A binder at this site on the HIT domain-containing protein from Methanobacteriales faced a mixed chemical problem: a glycine-rich loop offering backbone hydrogen bonds, aromatic side chains to cover, and charged groups that would be costly to bury without partners.

Target sequence: MGGLGVKFDGYGFGKYLYERKRWVVFLAPNQSNLGTCVVVLKRREEFLGNLKKDEWDEMLLIISELENAVREAFGAAMFNWGVLLNSFYRENTSPPQLHWHFIPRYRNEVVVNGEVFDDPFFGYMRPRPPRNISEETLQEIRNKMLAWIKR

Starting nanobody: EVQLVESGGGLVEAGGSLRLSCVASGLTWLVQSLAWFRQVPGQEREFVSHISVKKGTTYYADSVKGRFTISRDNAKNAMYLQMNELKPDDTAVYYCAAAGSSISNISRPSNYDFWGQGTQVTVSS

Folding the sequences together gives this model.
């Protein structure tokens, strides 16, 4: 019993990538940083401090999987991780749901499906405009990452 | 994962009606888009109808406009397709599909993350 969440609620985290027992992983709709994901807890929960031991243990596995996938698929140089719940509190349209942002960072340009991805502010946390990419490119990003993630 | 199970298919005479149901289980709270597709053997899956979870906005393929009505019941994790004035050309396996994101190209099957196993609709002439 994960509490809430047995009904359609319309949460939009992105394109489904894969899941494990306690977490589900999406590719974020905004791909300004190539391979950006959202890792969403399956149990309804707002607060990071309320995570259970087995949820933390599995998060460690997912961190390893995602970092390896973007490193191998795209040559990511380092990673930013954060729990950033701002939109839930600003918009107040859905109960907050605990999730991690995973943001790969790159020293060099990467080309996926003919589209060029860069990181001109590597080493800094500077806002970038949202990047709309084609659905074909999003699917190719997904396929390349999944090649490095065990079933 | 979101599991989708279709029901309500069957054999019906031309001009008749059927109502299809799709019941979801699992991580249903992550679903933002719902759709029906259909497939005739040897052909690609064809878009039938789409409904957004939040706003309830509906879209229909031209071939079914005015005859089919999509709806959803968020509290029951269900989506429905009311099919009226059925034609032999409507014969197909009907699939329920779902996605965790808003979709700009709603007619493309690859944009949907989760699929049911399908239910057969056969319209006799």

Residues are numbered sequentially along each chain, without an antibody scheme. All structures and binding effects came from computation, not experiment.

The binder's first recognition loop, CDR1, lay along the target loop around Phe8. Its third, CDR3, reached target Lys15 and Tyr16 on a strand and Glu135 and Glu136 on a helix.

The first variant carried Leu27→Trp in CDR1, where leucine had touched target Val24 and Lys42. In essence, the edit pushed predicted binding upward. Tryptophan kept both contacts, added target Tyr16 and Phe26, and hydrogen-bonded to Glu19. Its broad ring and polar NH probably suited this partly aromatic, partly charged surface. The variant became the current lead.

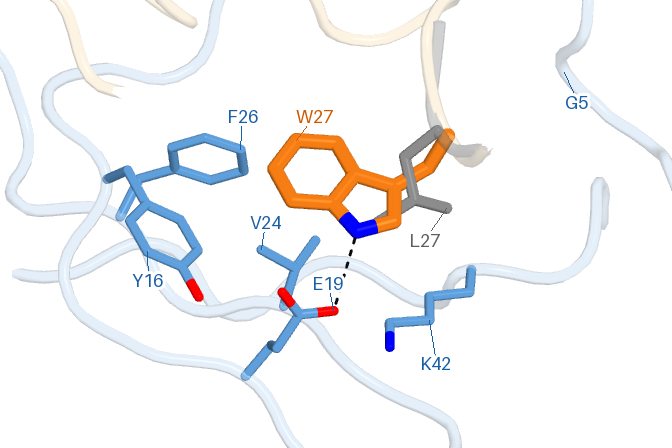
Leu27→Trp near target Tyr16, Glu19 and Phe26, with the old side chain gray, the new orange and target residues blue. These views use one predicted model apiece and draw its polar contacts as dashes; the text goes by what most predictions agree on, which may be fewer bonds.

Phe114→Leu changed a CDR3 residue that rested against target Tyr16. With leucine introduced, computed affinity fell sharply. The binder could not be placed reliably, so the loss of favorable ring-to-ring packing was only an inferred cause.

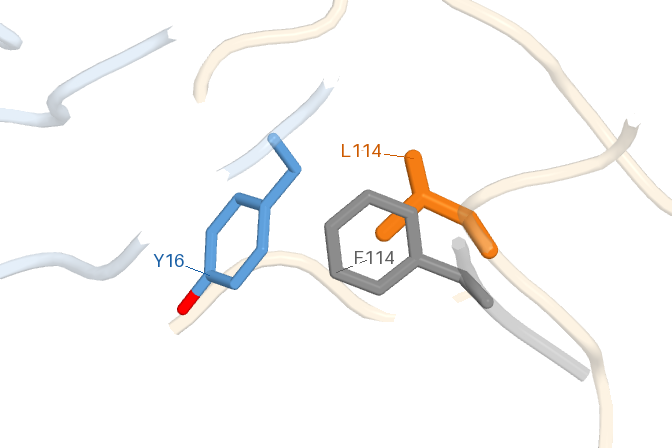
Phe114→Leu beside target Tyr16.

Thr28→Ile in CDR1 came with Ser104→Thr in CDR3. Thr28 had touched target Phe8 and hydrogen-bonded to the Val6 backbone, while the Ser104 backbone bonded to target Glu135. Per the model, the pair probably boosted affinity. Ile28 lay against target Val6, Lys7 and Phe8, and Thr104 kept the backbone bond. Wider nonpolar contact was a plausible reason, although neither edit was tested alone. Both joined Trp27 in the current lead.

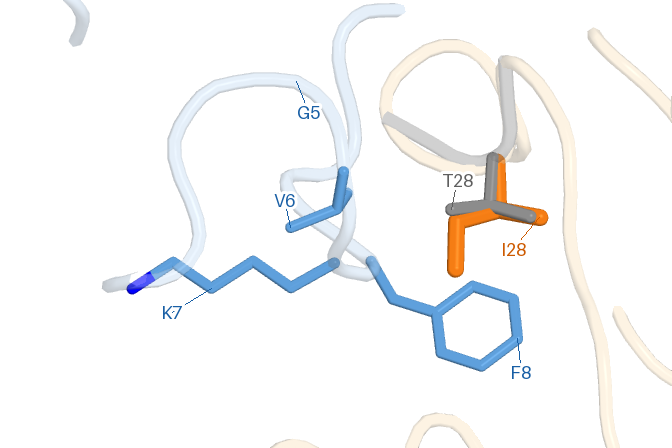
Thr28→Ile beside target Val6, Lys7 and Phe8.

Trp27→Leu was paired with Ser33→Thr in CDR1. The tryptophan had spanned the target patch around Tyr16, Glu19 and Phe26, whereas the serine had no steady partner. The binding prediction for this pair was a loss. Leu27 reached only target Lys42, and Thr33 made no steady contact, suggesting that the cost lay in uncovering the patch.

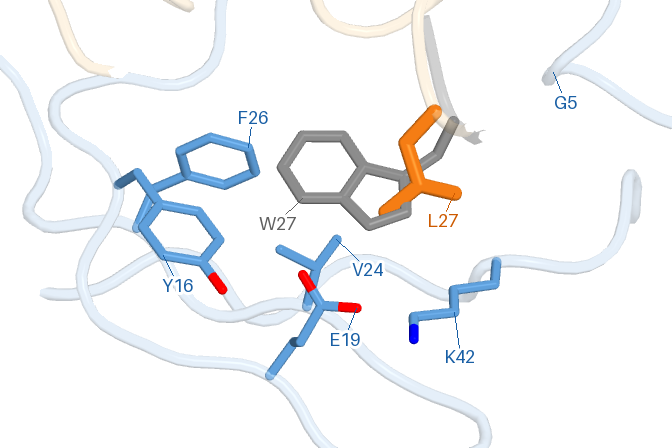
Trp27→Leu near target Tyr16, Glu19, Phe26 and Lys42.

Leu34→Pro and Ser110→Lys altered a CDR1 contact with target Phe8 and a CDR3 residue whose backbone bonded to target Lys15. Together, they pushed modelled binding steeply downward. Pro34 still met Phe8, but Lys110 only grazed target Lys15 and Gln139, and binder Trp29 lost its backbone bond to target Tyr11. Proline may have distorted CDR1, or the new lysine may have been repelled by Lys15.

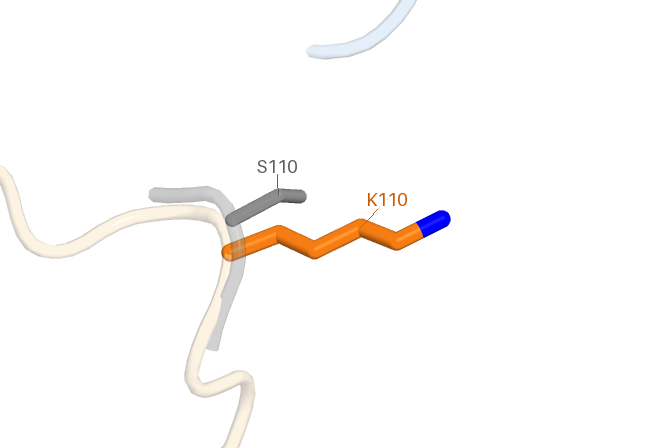
Ser110→Lys, with no target residue close enough to be drawn.

Val31→Tyr in CDR1 accompanied Asn111→Thr in CDR3. Valine had touched target Phe8, and asparagine had hydrogen-bonded to target Lys15 and Glu135. With both introduced, predicted affinity dropped substantially. The binder shifted: Tyr31 met target Phe26 instead of Phe8, Thr111 kept only its backbone bond to Lys15, and binder Ala24 also left Phe8. The ring's bulk, the lost Glu135 bond, or both could have been responsible.

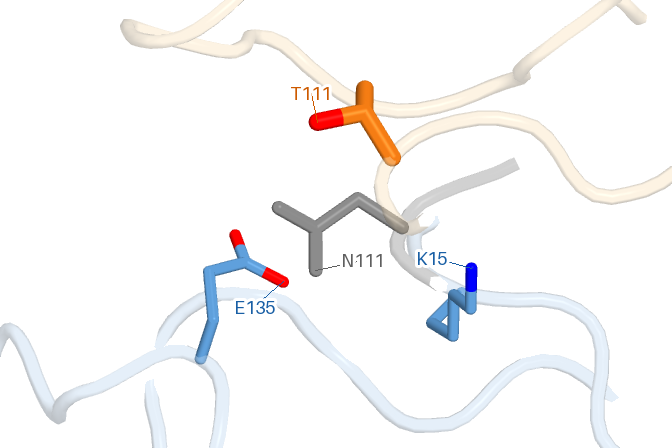
Asn111→Thr near target Lys15 and Glu135.

Leu34→Lys replaced the CDR1 leucine lying against target Phe8. According to the model, this probably lowered affinity by a wide margin. No dependable binding geometry emerged. A charged amine was presumably ill suited to the nonpolar cluster around that ring.

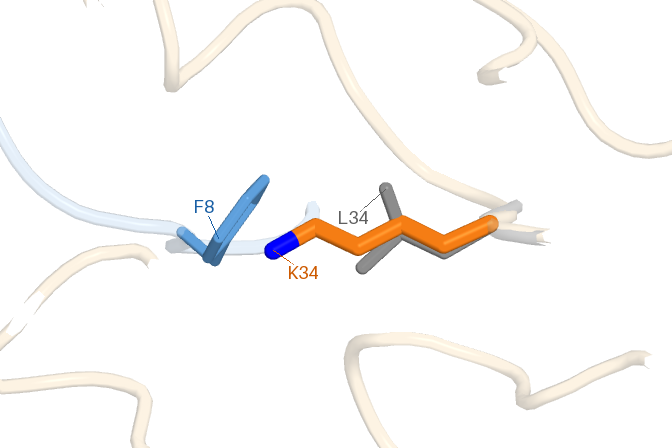
Leu34→Lys laid onto the earlier design's pose, beside target Phe8.

Trp29→Arg was combined with Tyr112→Leu. In CDR1, Trp29 had nestled among target Gly5, Asp9, Tyr11, Lys42, Arg44 and Gln97 while pairing its backbone with the target loop. In CDR3, Tyr112 had only brushed target Lys15. The computed verdict was a large loss of binding, and the new contacts could not be assigned. Arginine near positively charged Lys42 and Arg44 was a likely problem, though Tyr112 might also have supported its own loop.

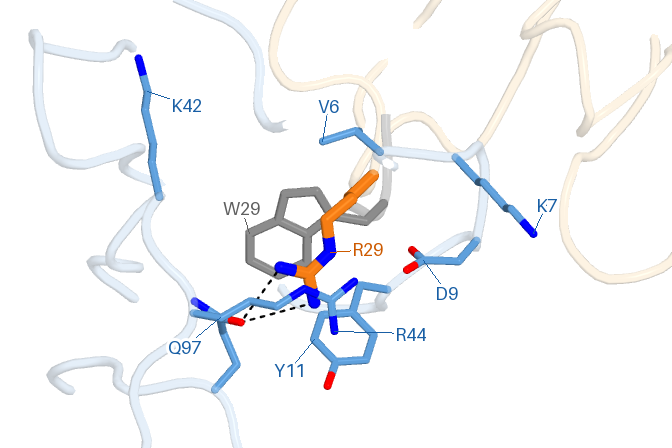
Trp29→Arg among target Asp9, Tyr11, Lys42 and Arg44.

Trp27→Leu and Trp29→Phe exchanged both CDR1 tryptophans, one facing the target's Tyr16 patch and the other sitting by target Tyr11 and Arg44. Put simply, these edits drove predicted binding far downward. The complex had no trustworthy arrangement. Shrinking both side chains may have removed too much packing, but their shares could not be separated.

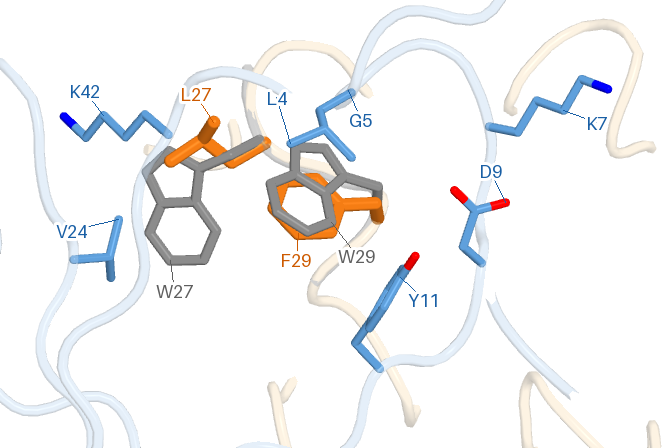
Trp29→Phe and Trp27→Leu near target Asp9, Tyr11, Val24 and Lys42.

Leu30→Arg and Leu34→Met also lay in CDR1, where Leu30 had touched target Phe13, Phe26 and Val40, and Leu34 target Phe8. With these introduced, expected affinity fell steeply, and the binder's placement became uncertain. Burying arginine's charge among hydrophobic groups seemed the likelier cause, although methionine could have contributed.

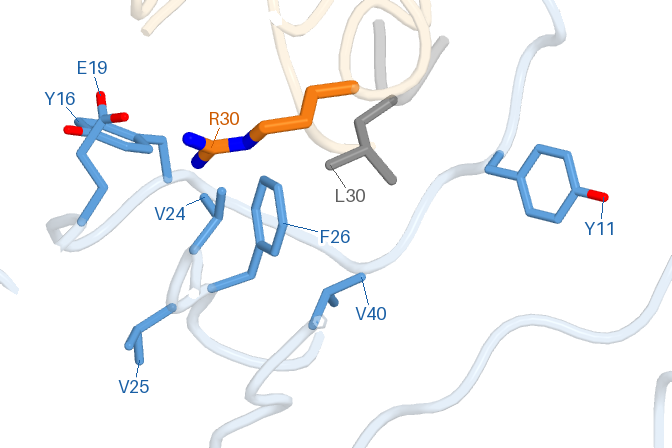
Leu30→Arg laid onto the earlier design's pose, near target Val24, Phe26 and Val40.

Trp27→Leu was next joined by Gly100→Met in CDR3. Trp27 had covered target Tyr16, Phe26 and their neighbors, while Gly100 had only skimmed target Gly12, Phe13, Gly14 and Phe26. Per the model, the combination probably raised affinity. Leu27 touched only target Lys42, but Met100 now lay against Tyr16 and Phe26, and binder Gln32 gained a bond to the target Tyr11 backbone. The flexible, nonpolar methionine apparently covered from CDR3 the rings that tryptophan had covered from CDR1. This variant became the current lead, retaining Ile28 and Thr104.

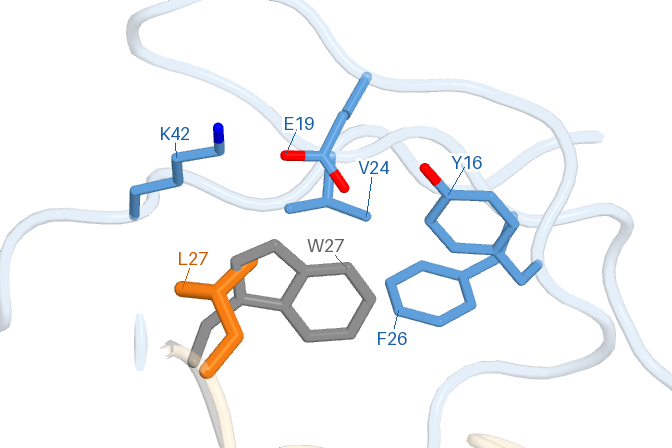
Trp27→Leu near target Tyr16, Val24, Phe26 and Lys42.

Ile103→Leu changed a CDR3 residue in glancing contact with target Glu135. The binding prediction was essentially no change, and the edit was not kept. Leucine remained just as peripheral, which probably explained the tolerance, although binder Thr104 lost its packing against Glu135.

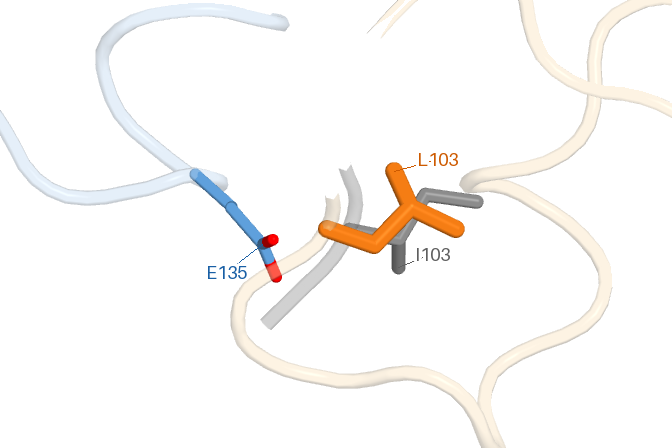
Ile103→Leu beside target Glu135.

Trp29→His came with Gln32→Met in CDR1. Trp29 had bridged the target loop and Lys42, Arg44 and Gln97, while Gln32 touched target Gly12 and hydrogen-bonded to the Gly10 and Tyr11 backbone. Overall, the pair pushed computed binding sharply downward. His29 kept the backbone pairing but no longer reached Lys42, Arg44 or Gln97. Met32 touched Gly10 and Gly12 without hydrogen bonds. Either loss could have mattered, and backbone pairing at position 29 was apparently insufficient to compensate.

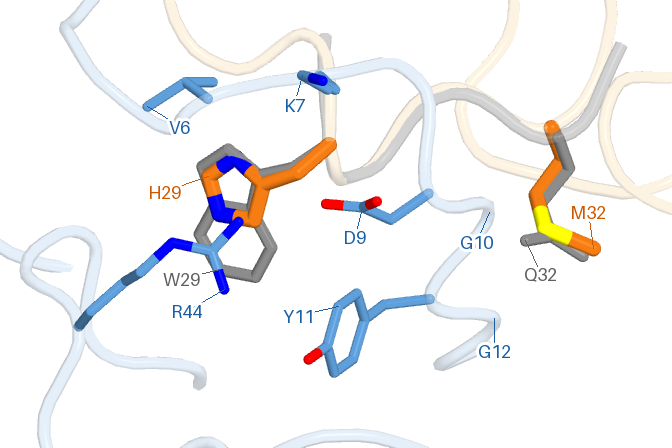
Trp29→His and Gln32→Met near target Asp9, Gly10, Tyr11 and Gly12.

Ser33→Thr was then tried alone, at a CDR1 position lacking a steady target partner. With threonine introduced, predicted affinity held about steady, and the current lead kept serine. No lasting contact appeared. This supported the inference that the earlier loss with Trp27→Leu and Ser33→Thr had come from removing tryptophan.

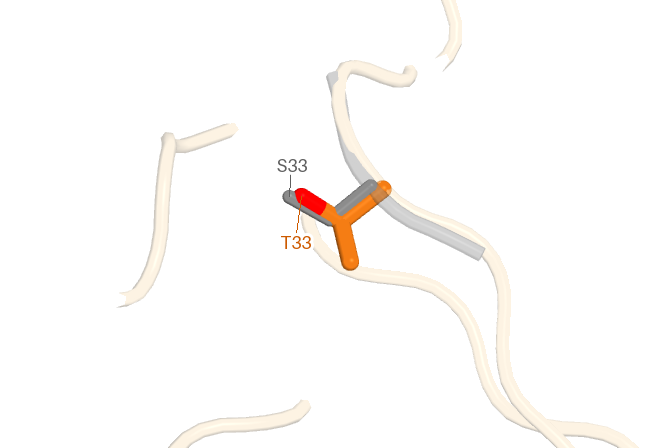
Ser33→Thr, with no target residue near enough to be drawn.

Leu27→Met was paired with Asp113→Ser. Leu27 had touched target Lys42, while Asp113 in CDR3 formed a salt bridge with target Lys15 and rested on Tyr16. By the model's estimate, the pair probably lowered affinity greatly. Met27 added target Val24, but Ser113 lost the salt bridge and scarcely reached Tyr16, and binder Thr104 and Asn105 lost their backbone bonds to target Glu135. Removing the charge pair may have loosened CDR3, though that edit was not isolated.

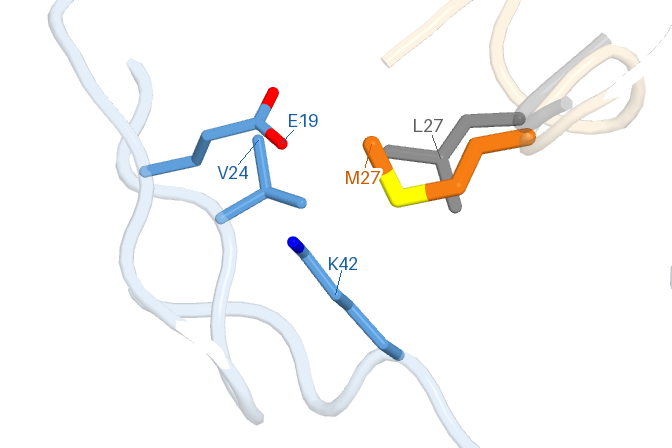
Leu27→Met near target Glu19, Val24 and Lys42.

The best design overall carried Thr28→Ile, Gly100→Met and Ser104→Thr, with position 27 back to leucine. It was predicted to bind far better than the starting nanobody, through a confidently modelled interface.

Final sequence: EVQLVESGGGLVEAGGSLRLSCVASGLIWLVQSLAWFRQVPGQEREFVSHISVKKGTTYYADSVKGRFTISRDNAKNAMYLQMNELKPDDTAVYYCAAAMSSITNISRPSNYDFWGQGTQVTVSS

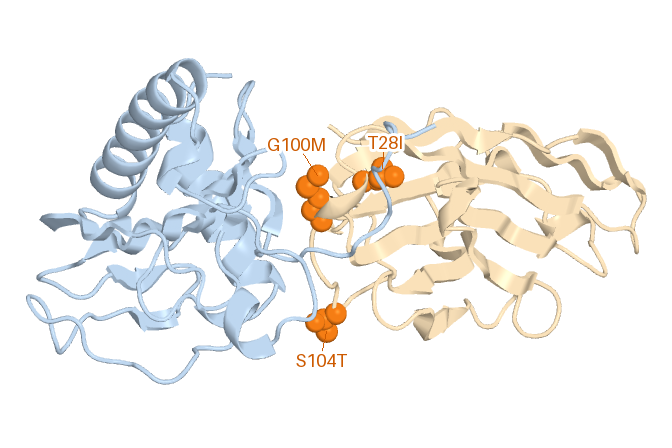
The final complex, with the target pale blue, the binder pale orange and side chains that differ from the start as orange spheres.

The predictions favored a largely hydrophobic CDR1 fitted to the target's glycine-rich loop: tryptophan at binder position 29, nonpolar Ile28, Val31 and Leu34 around target Phe8, Leu30 against target Phe13 and Phe26, and polar Gln32 bonding to the target backbone. They also favored covering target Tyr16 and Phe26, with either Trp27 or, in the best design, Met100. In CDR3 they favored aromatic Phe114 against target Tyr16 and, less certainly because the edits were paired, acidic Asp113 opposite target Lys15 and hydrogen bonds to target Glu135. Conservative edits at binder positions 33 and 103 made little difference. The variants to avoid were those that put positive charge into CDR1's hydrophobic contacts or removed the ring at 114 and, on paired evidence, those with a smaller ring at 29, tyrosine at 31, proline at 34 or lysine at 110.